# Fitting a minibinder to a Paenibacillus DNA-binding protein

The surface this binder covers has a basic helix on one side, a hydrophobic patch on the neighboring strands, and loops around the rim. It belongs to a DNA-binding protein from Paenibacillus, possibly a single domain of it. The structures and binding outcomes here are all computed, and none comes from an experiment.

Target sequence: MLVYGVNRIAKVLGCSPITVRRIISKHEDFPFNWLSDIGTFEFNTDACQEWWDTHRNVVMKKQIPTNALQQSKFAQKLGVSTRLIAIWRQRGLPAEKLTDGSVWINRRTAKQWFLEQKDERTKFYAEKI

Starting binder, 75 residues: QNRSRRDDDDDDDDDEDEYLRILYEALRELGISFDEFMALFMRFRAATGGSGANVEDRFLALMAAVRRYRRLRSQ

Predicted complex (target, then binder):
């Protein structure tokens, strides 16, 4: 079956449109046609699904990481806002963004990062992880 | 009273910034600097008539075609 546009094929594969664009940019063997007169991609859903099934672990890069919490749940566990988490990420708190756009924070690496902070208020959060 | 006004609205462009970064990273393997990438992209955007709806996808398709051609040529 032929579908047109990144949004449509992303829905078929069960991923985000940005993930499809990343696949096209990184993987020479991902099947597509470009229709220059219309300005859109054409995808064969069967070929794309076969590629996806074969490369799914590579494309996803990381399944839900072990010993990690999604950013909102991490904030809830520490009793802080997600805004404060964003500030900490700017300061170097390690986080991983999955292909679906969700942000995950590994508890072990976060604990180490908190212990390395110079201010005692921030360092204290290492105990709550 | 701080910067909660409309002229500080960079957050609305996160997906577009991510897409530009994806395009840049695909070309970085070729030894192109970020400044060179932006100049190339802006010339490409101007040459395609300036429609914003699909210019990134056109650039992505061109890059993918160039990469595939280089692979075949290196055989």
């Amino acid at each position: 079956m032929l579908v047109y546009g990144v949004n449509r094929i992303a829905k078929v594969l069960g991923c985000s449109p940005i993930t499809v664009r990343r696949i096209i940019s990184k993987h020479e063997d991902f099947p597509f046609n470009w229709l220059s007169d219309i300005g859109t991609f054409e995808f064969n859903t069967d070929a794309c699904q076969e590629w996806w099934d074969t490369h799914r672990n590579v494309v996803m890069k990381k399944q839900i990481p072990t010993n990690a919490l999604q950013q909102s749940k991490f904030a809830q566990k520490l009793g802080v806002s997600t805004r404060l988490i964003a500030i900490w990420r700017q300061r170097g708190l390690p986080a991983e963004k999955l292909t679906d756009g969700s942000v995950w924070i590994n508890r072990r690496t976060a604990k180490q990062w908190f212990l390395e902070q110079k201010d005692e208020r921030t360092k204290f959060y290492a105990e709550k992880i | 009273q701080n910067r909660s006004r409309r002229d500080d609205d960079d957050d609305d462009d996160d997906d577009e910034d991510e897409y530009l970064r994806i395009l840049y990273e695909a070309l970085r393997e070729l030894g192109i600097s970020f400044d060179e990438f932006m100049a190339l992209f802006m010339r490409f955007r101007a040459a395609t008539g300036g429609s914003g709806a699909n210019v990134e996808d056109r650039f992505l398709a061109l890059m993918a075609a160039v990469r595939r051609y280089r692979r075949l040529r290196s055989q």

At the outset, the binder's second helix lays E18, Y19 and I22 against target I18, R21 and R22. Its fourth helix, including D57, L60 and A61, covers target W34 and F41 and runs on toward target E28. Each candidate is made from the parent sequence, meaning the best design so far, and compared with it. Mutations are always in the binder.

## Candidate 1

The mutations are R to A at position 5 and R to H at position 58. R5, in the first helix, has no lasting target contact. R58, in the fourth, rests on target W34 and hydrogen-bonds to the backbone of target S36.

Predicted affinity decreases, so the parent stays. The model cannot place this binder reliably. Histidine's shorter reach at position 58 is a plausible cause, though this pair cannot separate the two mutations.

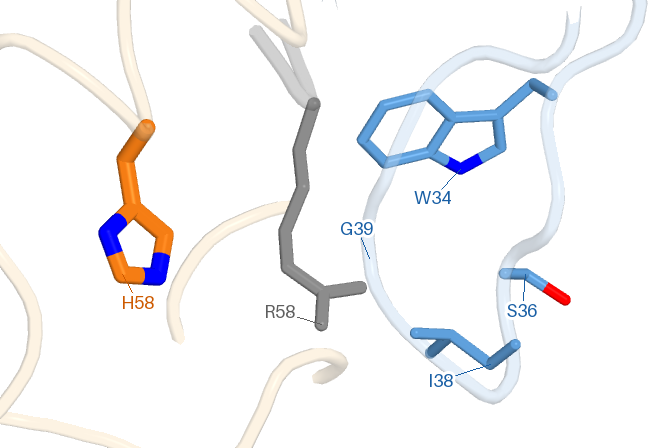
R to H at position 58 near target W34, S36, I38 and G39, with the old side chain gray, the new one orange and target residues blue. Throughout, dashed lines are the polar contacts of just the one model drawn; the text counts only contacts that most of the models share.

## Candidate 2

Two loop residues change, N to P at position 2 and A to G at position 53. Neither holds a steady contact with the target.

This candidate is more likely to bind, by the model, and becomes the parent. P2 makes no steady contact either, while G53 grazes target I38 and G39. Glycine may let the loop settle closer, but such light contact explains little, and the proline could contribute too.

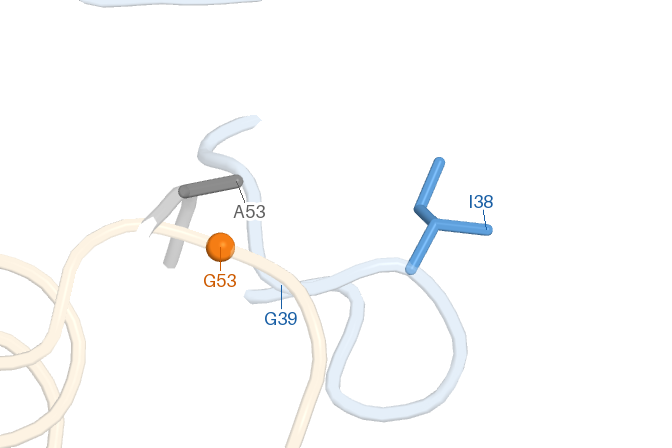
A to G at position 53, beside target I38 and G39.

## Candidate 3

Here R to H at position 58 comes alone, replacing the arginine that lies on target W34 and bonds to the target S36 backbone.

The mutation is predicted to be very harmful and is discarded. No dependable pose emerges. Arginine can lay a long, positively charged side chain across a tryptophan ring and still reach a backbone carbonyl. Histidine, shorter and mostly neutral, probably cannot do both.

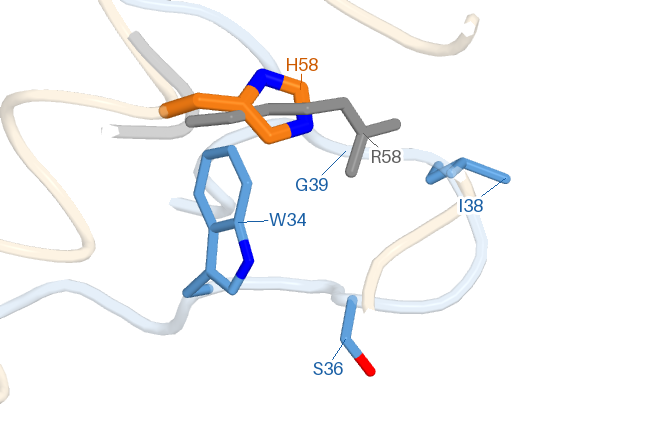
R to H at position 58, with target W34, S36, I38 and G39.

## Candidate 4

This one combines D to E at position 9 with R to K at position 67. D9, in the first helix, has no stable target partner. R67, in the fourth, hydrogen-bonds to the backbone of target S25 and leans on target E28.

Predicted affinity decreases sharply, and the parent is retained. The binder's placement becomes uncertain. Both mutations preserve charge, which points to shape. Lysine lacks arginine's flat, branched hydrogen-bonding head, although the longer acid at position 9 may also matter.

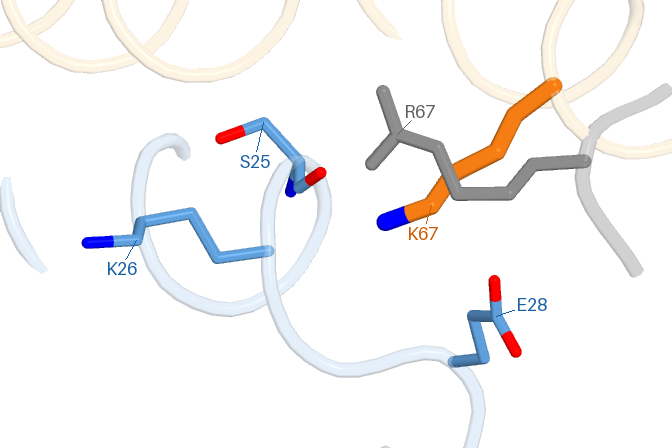
R to K at position 67, near target S25, K26 and E28.

## Candidate 5

The mutations are D to M at position 11, Y to F at position 19 and N to R at position 54. Among the loop residues, D11 has no steady contact and N54 just reaches target G39. Y19, in the second helix, sits against target R21.

Together they are predicted to be helpful, and all three carry forward. The pose shifts. M11 now lies against target R21, F19 brushes target I18 and R21, and R54 comes close to R21, an unpromising meeting of like charges. Binder D8 and D9 gain hydrogen bonds to target N7, and binder E25 forms a salt bridge with target K26, while binder L60 leaves target I24.

Methionine suits the hydrocarbon stem of an arginine, and the newly engaged acidic stretch may add to the gain, but no single mutation can be credited.

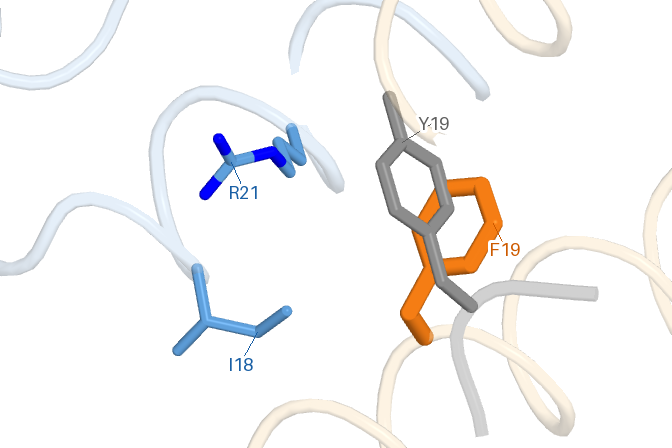
Y to F at position 19, next to target I18 and R21.

## Candidate 6

Next come M to A at position 11, F to Y at position 19 and I to P at position 22. M11 contacts target R21, F19 lightly meets target I18 and R21, and I22, in the second helix, nestles against target I18 and R22.

By the model, this candidate is far less likely to bind, and it is dropped. It has no trustworthy pose. Proline is the main suspect, since it disrupts a helix, while tyrosine was already accommodated in the starting binder. Trimming M11 may add to the loss.

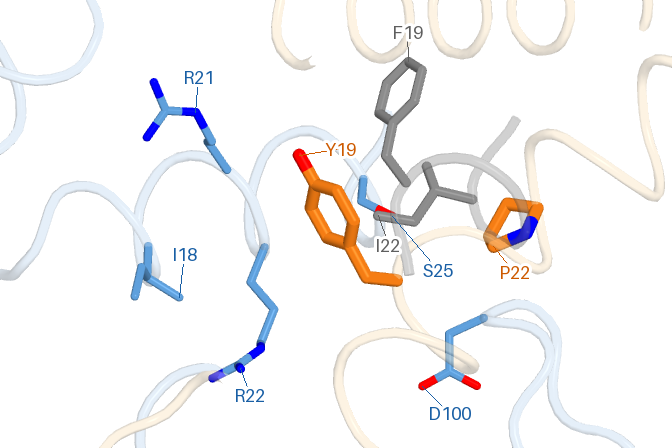
I to P at position 22 and F to Y at position 19, with target I18, R21, R22, S25 and D100.

## Candidate 7

Both mutations fall in the second helix: I to V at position 22 and E to A at position 29. I22 sits against target I18 and R22, and E29 makes glancing contact with target K26.

The parent stays, because predicted affinity decreases steeply. The model settles on no convincing complex. Valine may leave a gap beside target I18, and alanine removes an acid facing a basic surface. Either could be responsible.

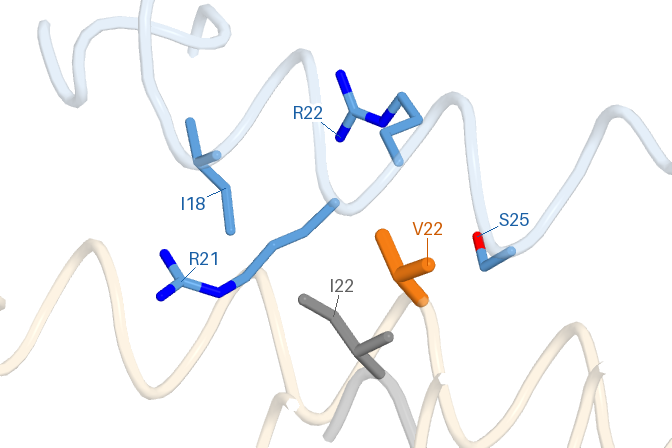
I to V at position 22, near target I18, R21, R22 and S25.

## Candidate 8

The sole mutation is A to V at position 61, where the fourth helix meets the rings of target W34 and F41.

Predicted affinity increases, and valine joins the parent sequence. V61 touches the same rings, and its extra methyl groups probably fill the space more completely. Farther along the helix, binder M63 now meets target S25 and binder R71 packs against target E28. Binder D9 loses its hydrogen bond to target N7.

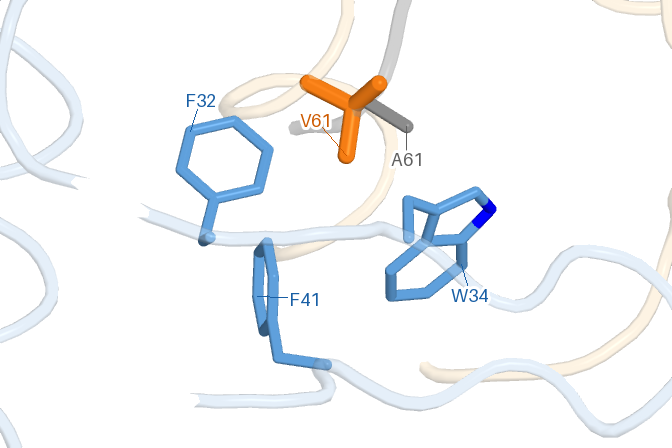
A to V at position 61, facing target F32, W34 and F41.

## Candidate 9

This candidate pairs D to R at position 8 with G to N at position 53. Binder D8, in the first helix, forms a salt bridge with target R8, and its backbone hydrogen-bonds to target N7. G53 skims target W34, I38 and G39.

The pair is predicted to be strongly harmful and is set aside. No reliable pose is found. Reversing the charge at position 8 would turn attraction to target R8 into repulsion, and asparagine might also crowd the loop.

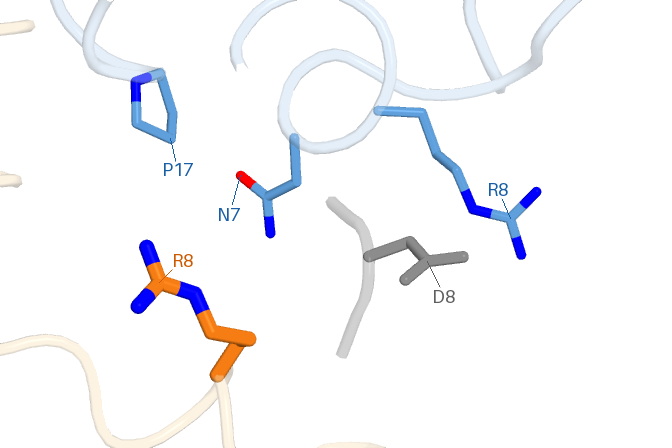
D to R at position 8, near target N7, R8 and P17.

## Candidate 10

The mutations are D to E at position 14 and R to M at position 67. D14, in the second helix, has no persistent target contact. R67 bonds to the target S25 backbone and now rests on target K26.

This design is much less likely to bind, by the model, and the parent stands. E14 finds no steady partner, while M67 lies against target S25, K26 and E28. The pose moves, and binder D15 loses contact with target I18. Methionine cannot donate arginine's hydrogen bond, so packing alone may be insufficient here, though the mutation at position 14 could also contribute.

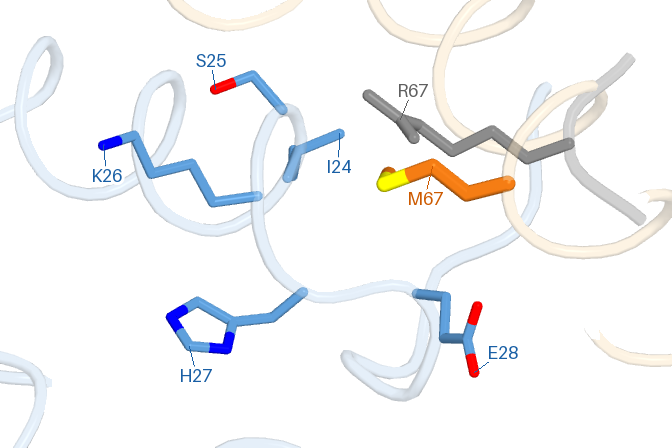
R to M at position 67, with target I24, S25, K26, H27 and E28.

## Candidate 11

I to V at position 22 now accompanies R to K at position 67. The isoleucine contacts target I18 and R22, and the arginine contacts target K26 and the target S25 backbone.

Again there is a large decrease in predicted affinity, and neither mutation is kept. The binding pose is unresolved. Each has now appeared in two poor pairings, suggesting that exact side-chain shape matters at these sites, although neither has been tested alone.

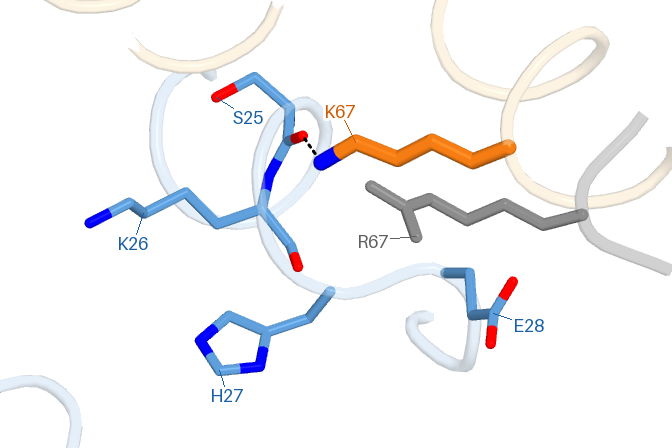
R to K at position 67, alongside target S25, K26, H27 and E28.

## Candidate 12

Here the mutations are D to L at position 10 and L to Q at position 60. D10 is a loop residue without a steady contact. L60, in the fourth helix, fits among target R21, S25 and F41.

The model makes this candidate far less likely to bind, so it goes no further. Its position on the target is uncertain. Burying a polar amide beside target F41 is probably costly, but the leucine at position 10 cannot be cleared.

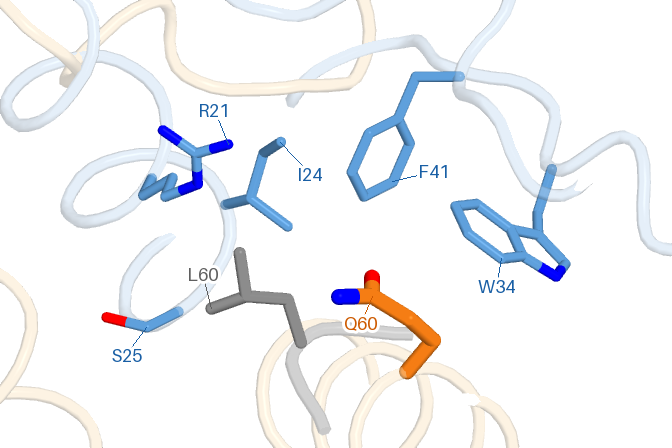
L to Q at position 60, among target R21, I24, S25, W34 and F41.

## Candidate 13

F to D at position 19 replaces a ring that only lightly touches target I18 and R21.

This is predicted to be highly harmful, and phenylalanine stays. The model gives no dependable pose, despite the added acid near target R21. The light contacts do not explain so large a loss. Since tyrosine and phenylalanine are both accommodated, an aromatic ring may support the binder's own packing, and aspartate is also a poor helix former.

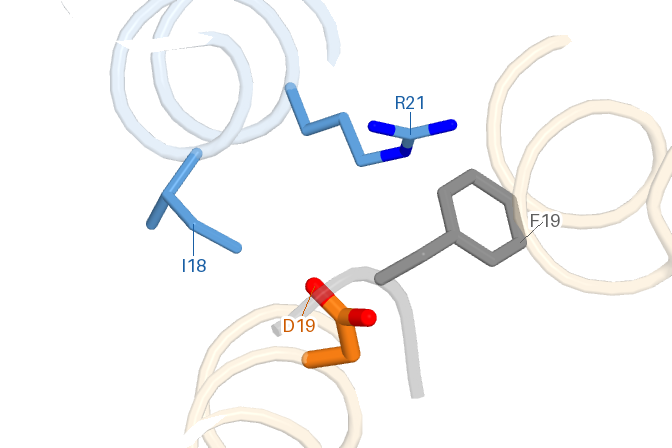
F to D at position 19, beside target I18 and R21.

## Candidate 14

The mutation is D to T at position 10, a loop site with no lasting hold on the target.

Predicted affinity increases, making this the parent. T10 hydrogen-bonds to target N7, and binder D8 gains packing against target R8. Threonine's hydroxyl can donate or accept a bond with asparagine, and removing a charge may ease repulsion within the binder's run of aspartates.

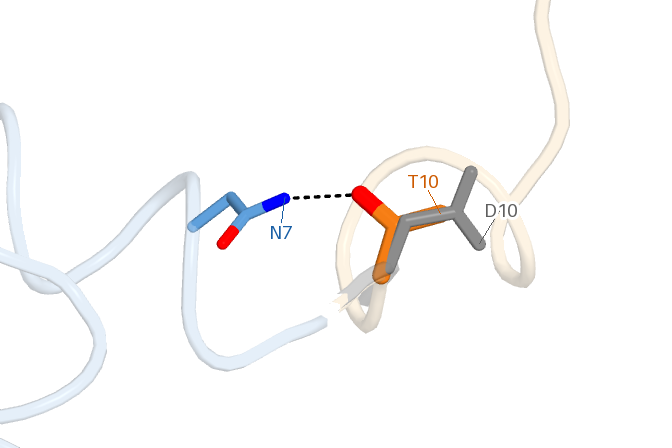
D to T at position 10, with target N7.

## Candidate 15

This candidate has D to E at position 9 and E to A at position 18. By now D9 hydrogen-bonds to target T40 and the target V6 backbone, while its own backbone bonds to target R21. E18, in the second helix, contacts target I18 and forms a salt bridge with target R22.

The combination is predicted to be very harmful and is not adopted. E9 has no steady contact, and A18 keeps the packing but loses the salt bridge. Binder D7 and D8 lose backbone hydrogen bonds with target N7, and D8 no longer packs against target R8. Both mutated sites give up interactions, so both may contribute.

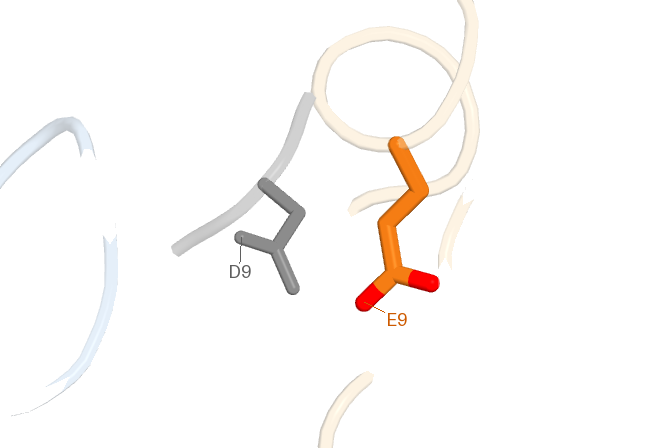
D to E at position 9, with no target residue close enough to be drawn.

## Candidate 16

R to A at position 5 is paired with D to E at position 9. R5 now lies against target Y4 and I38, and D9 bonds to target V6, R21 and T40.

This candidate is less likely to bind, by the model, and the parent remains. A5 loses its contacts, and E9 merely rests against target N7. Binder E18 gains contact with target K97, but binder D7 and D8 lose the same contacts as in candidate 15. That shared loss suggests glutamate is too long for this network, though it is never tested alone.

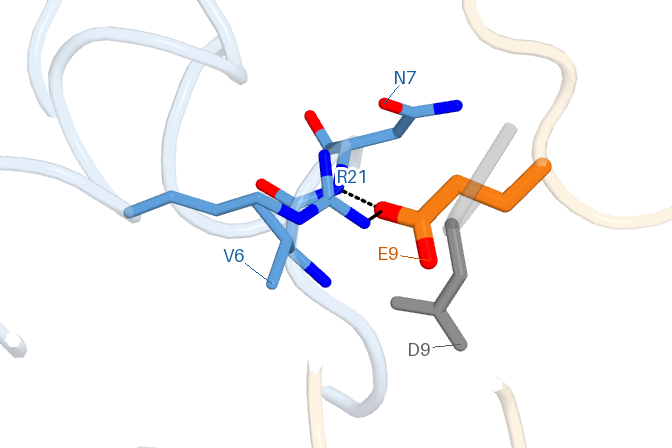
D to E at position 9, near target V6, N7 and R21.

## What this target wants from a binder

The best design is candidate 14: QPRSRRDDDTMDDDDEDEFLRILYEALRELGISFDEFMALFMRFRAATGGSGGRVEDRFLVLMAAVRRYRRLRSQ

It carries P2, T10, M11, F19, G53, R54 and V61. It has a confidently modelled interface and is far more likely to bind than the starting binder, by the model.

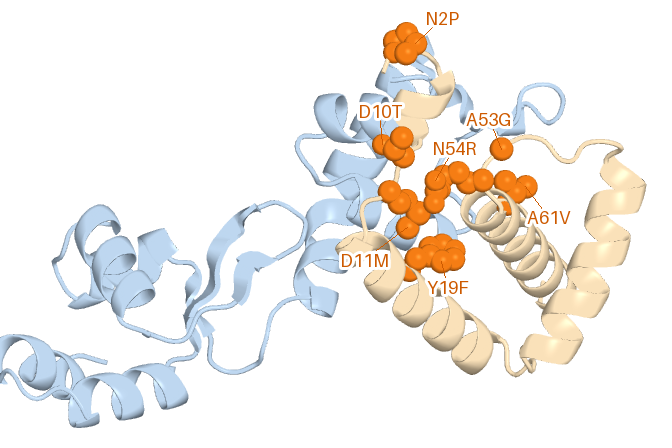
The final complex, with the target pale blue, the binder pale orange and side chains that differ from the start shown as orange spheres.

The predictions favor a hydrophobic center, with binder V61 on target W34 and F41, L60 against target R21 and S25, and I22 against target I18. Around it, binder acids D8, E18, E29 and D57 pair with target R8, R22, K26 and R21, respectively. Short polar side chains at binder positions 9 and 10 suit the edge formed by target V6, N7 and T40, with M11 resting on target R21.

They also favor an aromatic ring at binder position 19 and arginines at 58, over target W34, and at 67, reaching the target S25 backbone. Binder R71 complements target E28.

The clearest things to avoid are histidine at position 58 and aspartate at 19, each predicted to be very harmful alone. Evidence from combined mutations also argues against reversing the charge at 8, lengthening D9, removing the acid at 18, putting valine or proline at 22, making 60 polar, or replacing R67 with lysine or methionine.